Mutations in a nanobody modelled against a SixA family phosphatase

The starting design is a nanobody (VHH) directed at a SixA phosphatase family protein from Kiloniella laminariae, whose sequence here may be a single domain. Structures and outcomes alike come from prediction, with no experimental measurement behind them.

Target sequence: MKKIFIARHASTRSALRGQEDIDRELTRKGETEAGWLGHHLQAHNDLPALILTSTANRAKETAILAREALMPELPIQTDAQLYLAPAAKIFKILHSLPEDINSVLLVGHNPGLSDFLIKATDQSGLNTETRNRLYRGLSPATLARLTSTAREWKDVLKDNTRLDQLSYPGE

Starting nanobody: QVQLQESGGGLVQAGGSLRLSCAASGNASKLYIIGWYRQAPGKEREFVAAITWNGDANYADSVKGRFTISRDNAKNTVYLQMNSLKPEDTAVYYCASISKKYWGQGTQVTVSS

The predicted pose of the binder on its target:
Amino acid sequence: MKKIFIARHASTRSALRGQEDIDRELTRKGETEAGWLGHHLQAHNDLPALILTSTANRAKETAILAREALMPELPIQTDAQLYLAPAAKIFKILHSLPEDINSVLLVGHNPGLSDFLIKATDQSGLNTETRNRLYRGLSPATLARLTSTAREWKDVLKDNTRLDQLSYPGE
Amino acid sequence: QVQLQESGGGLVQAGGSLRLSCAASGNASKLYIIGWYRQAPGKEREFVAAITWNGDANYADSVKGRFTISRDNAKNTVYLQMNSLKPEDTAVYYCASISKKYWGQGTQVTVSS
């Protein structure tokens, strides 16, 4: 059984003049949201073995702050392939995860995260309002909890993976 | 099956340095994330540092700035460079996989004042 936690990076400032997108930073609100993400996971005993994040500053900052609130010793791995990754790349990255872990928090970007959740999960347990929010795209720091019955990461796919819940900061 | 073997422990004066090695053998190409842990007498085992398969390192607050974890994938070996050692670093040091399924037998580090 695999546990997969998917989070969109937290609220982020607009790029300053001359600043590259990858270097954009979290707002103060975004820092609070990232802390909430870690506390929320801990409060629900949803403990990932690894945090996987894109190389964008906003995603790394989200991951670091979530780790501090969740479990300071938790490994973080950055992956440049997650930067603005489409759903297909997210599948590939999950399929390549080491088999000595069975849980991961992935911090990434829309629309790839929303597209991935739609393509990779059974959503039949979600109410209409929650499904509509998913299809509009994840808001900043939204957390999706997935449960997969796959034995190996390479076998994770829609038929064996359920979207259990979407959780939003402040709700 | 994977076997982990620590080496490089010993006795050192406070302020000194040691480099620990964790050599993996058997089906070691499957070791993706390796951590160092330590256990002092009468205390619980605690996290020291971990390194992911692409080289991202993570440290306990008590060792940040003094210890450096690294890996040489060609040699299937993970290193812990320990600088500015203190008597409170005295412990048996273990390497382990992230799942804690595979453990080394430990290597003693003793830091005298």
């Amino acid at each position: 059984m695999k546990k997969i936690f998917i989070a969109r990076h937290a609220s982020t400032r607009s790029a300053l003049r001359g600043q590259e997108d990858i270097d954009r930073e979290l707002t103060r609100k975004g820092e609070t949201e990232a802390g909430w993400l870690g506390h929320h996971l801990q409060a629900h005993n949803d403990l990932p073995a690894l945090i996987l994040t894109s190389t964008a500053n906003r995603a790394k900052e989200t991951a670091i702050l979530a780790r501090e609130a969740l479990m300071p010793e938790l490994p973080i791995q950055t992956d440049a392939q997650l930067y603005l990754a489409p759903a297909a790349k997210i599948f590939k990255i999950l399929h390549s995860l080491p088999e000595d872990i069975n849980s991961v928090l992935l911090v990434g970007h829309n629309p790839g995260l929303s597209d991935f959740l739609i393509k990779a999960t059974d959503q039949s347990g979600l109410n209409t309002e929650t499904r509509n929010r998913l299809y509009r795209g994840l808001s900043p720091a939204t957390l999706a909890r997935l449960t997969s019955t796959a034995r190996e990461w390479k076998d994770v796919l829609k038929d064996n993976t359920r979207l259990d819940q979407l959780s939003y900061p402040g709700e | 099956q994977v076997q982990l073997q620590e080496s490089g422990g010993g006795l050192v004066q406070a302020g000194g340095s040691l480099r620990l090695s964790c050599a993996a053998s058997g089906n070691a190409s499957k070791l993706y994330i390796i951590g160092w842990y330590r256990q002092a007498p009468g205390k619980e085992r605690e996290f020291v540092a971990a390194i992911t398969w692409n080289g991202d390192a993570n440290y306990a607050d008590s060792v940040k700035g003094r210890f450096t974890i690294s890996r040489d994938n060609a040699k299937n070996t993970v290193y812990l460079q320990m600088n500015s050692l203190k008597p409170e670093d005295t412990a048996v040091y273990y390497c382990a996989s992230i799942s804690k399924k595979y453990w080394g037998q430990g290597t003693q580090v003793t830091v005298s004042s």

Residues are numbered sequentially along each chain, without an antibody numbering scheme, and all mutations are in the nanobody. Its CDR2 lies along a target strand running from Ile76 to Thr78, with Thr52, Trp53, Asn54 and Asp56 gathered around the target's Gln77. CDR1 and CDR3 cover the target's Leu50 and the loop residues Pro75, Pro98, Asp100 and Ile101, while framework Phe47 rests against the target's Glu73.

Step 1. Y32F, D56E and I98V are made together. Tyr32 (CDR1) touches the target's Pro98, Asp56 (CDR2) contacts its Gln77 and hydrogen-bonds to Thr78, and Ile98 (CDR3) meets its Pro75 and Ile101. The variant ranks better and becomes the current lead. Phe32 now lies against target Asp100, Val98 retains only Pro75, and Glu56 adds a hydrogen bond to Gln77. The nanobody's Asn58 trades its bond to target Arg67 for the backbone of Pro72 and Glu73. Glutamate's longer reach may help, but no mutation can be credited alone.

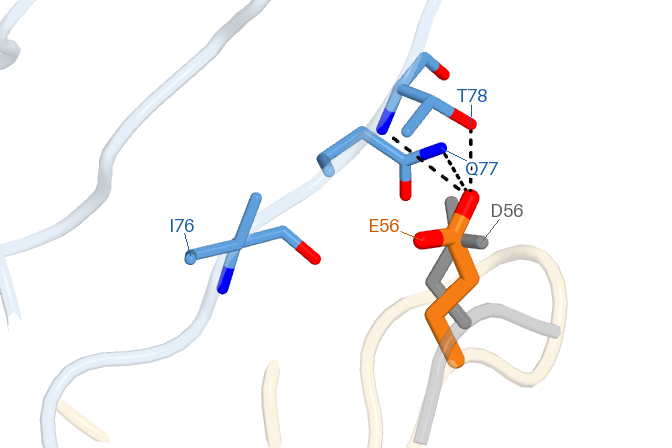
D56E beside target Ile76, Gln77 and Thr78, with the old side chain gray, the new one orange and target residues blue. These views use one predicted model apiece and draw its polar contacts as dashes; the text follows the consensus of the predictions, so the two can differ.

Step 2. W53E replaces a CDR2 tryptophan that, in the current lead, spans the target's Leu50, Gln77 and Pro98. This design ranks far worse and is dropped. The model finds no reliable placement for it, probably because a small, charged side chain cannot cover the largely nonpolar patch beneath the indole ring.

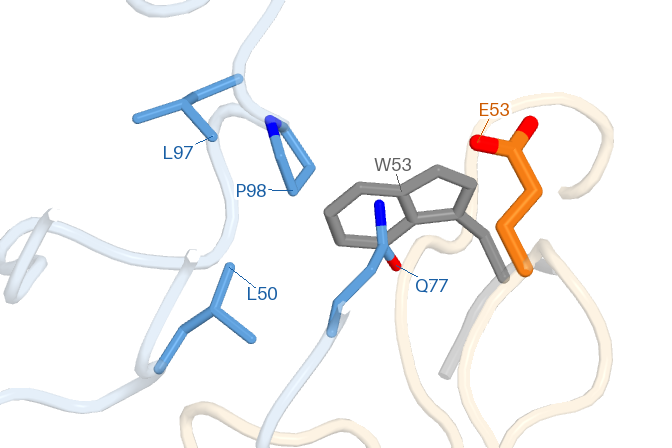
W53E with target Leu50, Gln77, Leu97 and Pro98.

Step 3. F32Y restores the hydroxyl to the CDR1 ring lying against target Asp100. The ranking is about the same, so Phe32 stays. Tyrosine makes the same contact, although the nanobody's Ser99 loses a bond to the Asp100 backbone. Either ring seems acceptable, suggesting that the gain in step 1 comes from the other mutations.

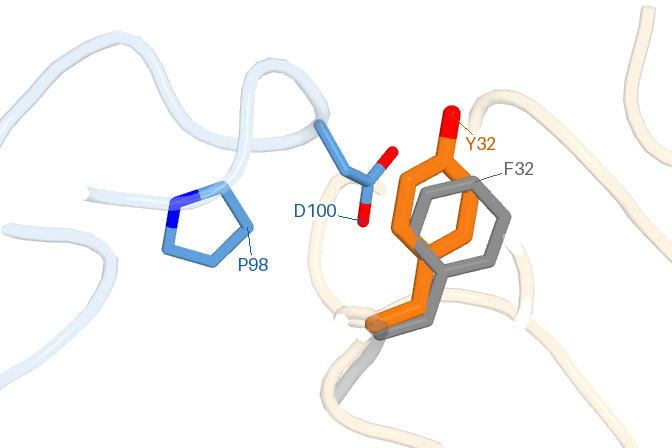
F32Y near target Pro98 and Asp100.

Step 4. F32I, T52L and W53Y alter the Phe32 contact with target Asp100, the hydrogen bond from Thr52 (CDR2) to target Gln77, and the patch under Trp53. Together they rank far worse and are discarded. Ile32 still meets Asp100, but Tyr53 reaches only Pro98, and Leu52 touches Pro75 and Gln77 without a hydrogen bond. The nanobody's Glu56 also loses its bond to Gln77. Poorer polar pairing and a smaller ring are both plausible causes.

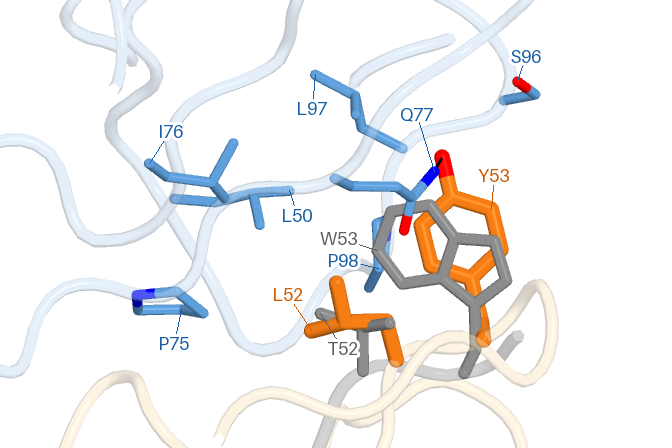
W53Y and T52L among target Leu50, Pro75, Gln77 and Pro98.

Step 5. T52S, N54D and S99N change Thr52 and Asn54, both hydrogen-bonded to target Gln77, and Ser99 (CDR3), bonded to the backbone of target Asp100. The result ranks far worse, leaving the current lead in place. Its position on the target is uncertain. Asp54 would put negative charge near the target's Asp79, a possible cause that this combination cannot isolate.

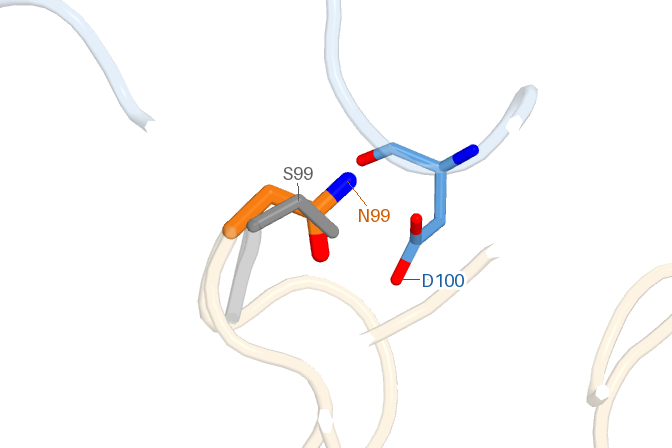
S99N beside target Asp100, with the variant laid onto the earlier design's pose.

Step 6. N27R, T52Y and N58V come next. Asn27 (CDR1) has no consistent partner, Thr52 bonds to target Gln77, and Asn58 (CDR2) bonds to the backbone of target Pro72 and Glu73. The variant ranks far worse and is set aside. No dependable complex emerges. Tyrosine may crowd the space at position 52, and valine's side chain cannot make the amide's hydrogen bonds.

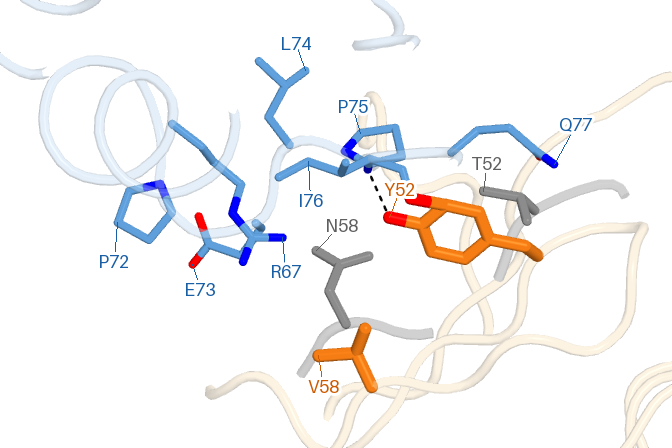
T52Y and N58V with target Arg67 and the stretch from Pro72 to Gln77.

Step 7. N54D, N58H and K100Y replace Asn54, bonded to target Gln77; Asn58, bonded to the target's loop backbone; and Lys100 (CDR3), which forms a salt bridge with target Glu73. Ranking far worse, the combination is not kept. Its binding mode is unresolved. Adding an acid and removing a base would both be expected to suit this acidic surface poorly, though His58 may contribute too.

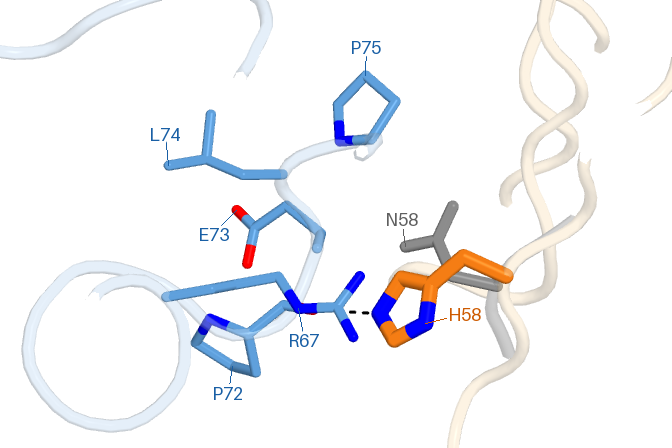
N58H near target Arg67, Pro72, Glu73 and Pro75.

Step 8. N54R exchanges the CDR2 amide that hydrogen-bonds to target Gln77 for a long, basic side chain. It ranks better and gives the new current lead. Arg54 lies along Gln77 and reaches the target's Asp79 to form a salt bridge. Since the mutation is made alone, this charge pair is the likely source of the gain.

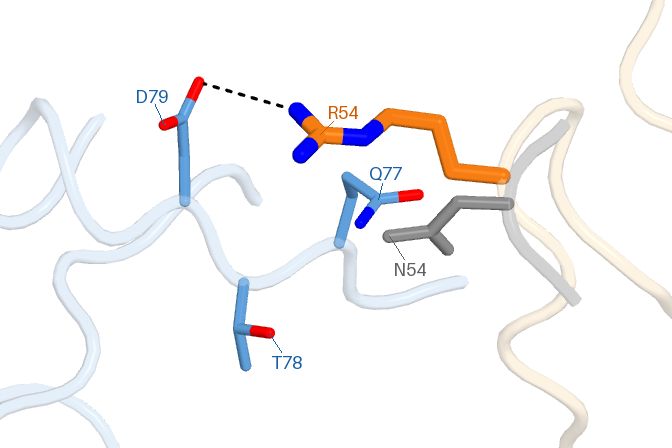
N54R with target Gln77, Thr78 and Asp79.

Step 9. F32I, W53R and Y102F substitute three aromatic residues. Phe32 touches target Asp100, Trp53 covers target Leu50, Gln77 and Pro98, and Tyr102 (CDR3) only grazes Asp100. The design ranks far worse and goes no further. The prediction does not settle on an orientation. Loss of the indole is a reasonable suspect given step 2, but Ile32 is not excluded.

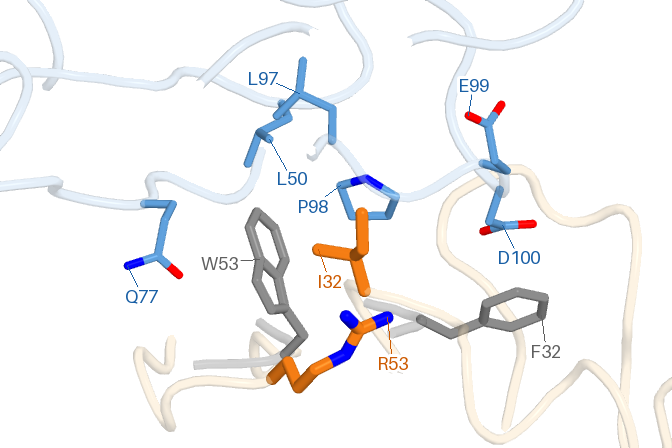
W53R and F32I near target Leu50, Gln77, Pro98 and Asp100, with the variant laid onto the earlier design's pose.

Step 10. W53I, N58A and V98A shrink Trp53 over its patch, Asn58 at the backbone of target Glu73, and Val98, which touches target Pro75 and bonds through its backbone to Asp100. A far worse ranking follows, and the current lead is retained. The variant cannot be placed with confidence, perhaps because it gives up nonpolar surface and a polar anchor at once.

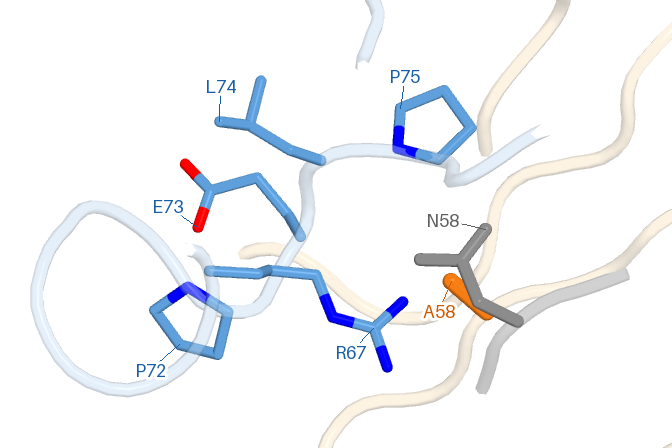
N58A with target Arg67, Pro72, Glu73 and Pro75.

Step 11. Y102F alone removes the hydroxyl from the CDR3 residue that brushes target Asp100. The ranking hardly moves, and Tyr102 remains. Phe102 makes no persistent contact, so the hydroxyl appears dispensable and this mutation is unlikely to explain step 9.

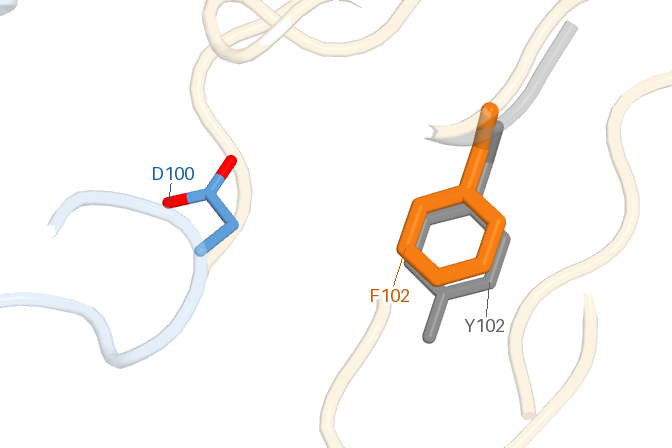
Y102F near target Asp100.

Step 12. W53Y, E56N and N58G all fall in CDR2, where Trp53 covers its patch, Glu56 hydrogen-bonds to target Gln77 and Thr78, and Asn58 holds the backbone of target Glu73. This set ranks far worse and is abandoned. No trustworthy arrangement is found. Each replacement is smaller, so the loop may no longer reach its partners.

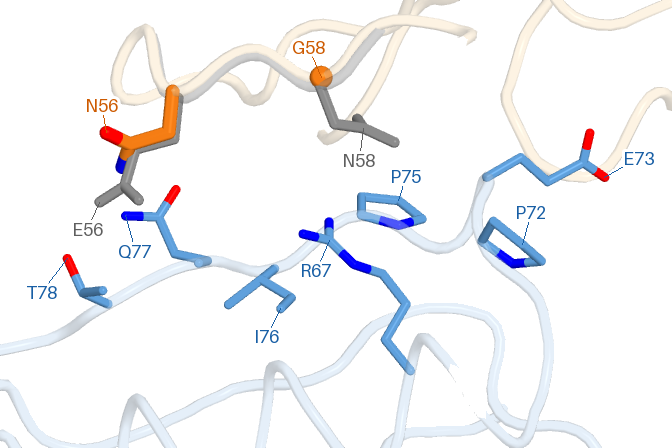
E56N and N58G along target Pro72 to Thr78, with the variant laid onto the earlier design's pose.

Step 13. R54K substitutes another base for the arginine paired with target Asp79. The two designs rank about level, and Arg54 is kept. Lys54 preserves both the salt bridge and the Gln77 contact, suggesting that reach and positive charge matter more than the particular end group.

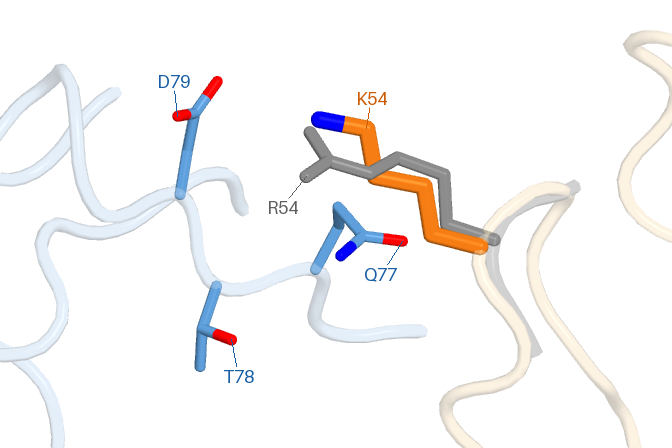
R54K with target Gln77, Thr78 and Asp79.

Step 14. S97N, V98F and K100Q rework CDR3, where Ser97 and the Val98 backbone bond to target Asp100, Val98 touches target Pro75, and Lys100 pairs with target Glu73. The variant ranks far worse and is not adopted. Asn97 touches Asp100 without a hydrogen bond, and Gln100 loses the salt bridge. Phe98 adds contact with target Ala49, while the nanobody's Ile33 loses target Leu50. The added bulk apparently fails to offset the lost polar interactions.

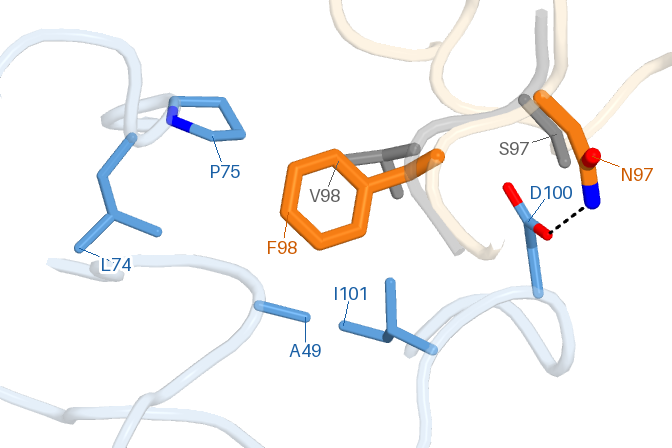
V98F and S97N among target Ala49, Pro75, Asp100 and Ile101.

Step 15. F32L, S97G and S99G surround target Asp100, which Phe32 touches and both serines hydrogen-bond. This design ranks worse, so the current lead stands. Leu32 keeps its contact, but the glycines make only glancing ones, and the nanobody's Val98 leaves target Pro75. Missing hydroxyls and a more flexible CDR3 probably loosen the fit.

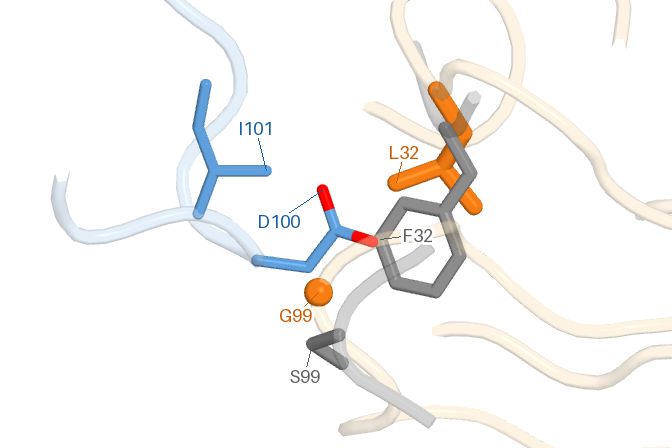
S99G and F32L beside target Asp100 and Ile101.

The best design overall is that of step 8, carrying Y32F, N54R, D56E and I98V. It ranks far better than the start, and its predicted interface is confident.

Final nanobody: QVQLQESGGGLVQAGGSLRLSCAASGNASKLFIIGWYRQAPGKEREFVAAITWRGEANYADSVKGRFTISRDNAKNTVYLQMNSLKPEDTAVYYCASVSKKYWGQGTQVTVSS

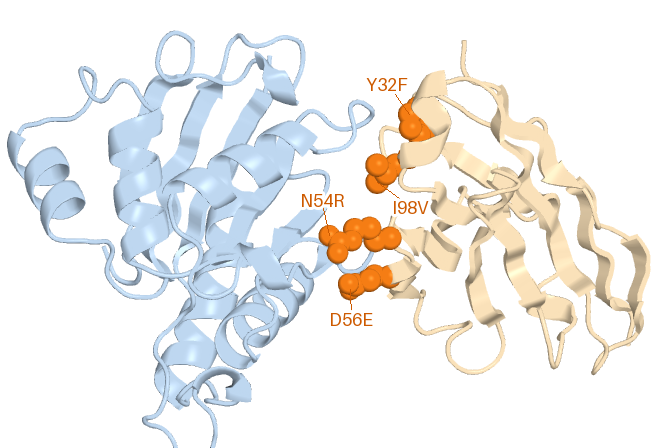
The final complex, with the target pale blue, the nanobody pale orange and side chains that differ from the start as orange spheres.

The predictions favor a binder whose CDR2 follows the target strand. Single mutations give the clearest support to tryptophan at 53, over target Leu50, Gln77 and Pro98, and to arginine or lysine at 54, facing target Asp79. Either phenylalanine or tyrosine serves at 32 and 102. Contacts and combined mutations point more tentatively to Thr52 and Glu56 for hydrogen bonds to the strand, Asn58 and Lys100 for target Glu73, small hydroxyl side chains at 97 and 99 for target Asp100, and compact nonpolar residues at 33 and 98 over target Pro75. The predictions argue against replacing Trp53 and, less directly, against an acid at 54, bulk at 52, or stripping the polar groups from position 58 and CDR3.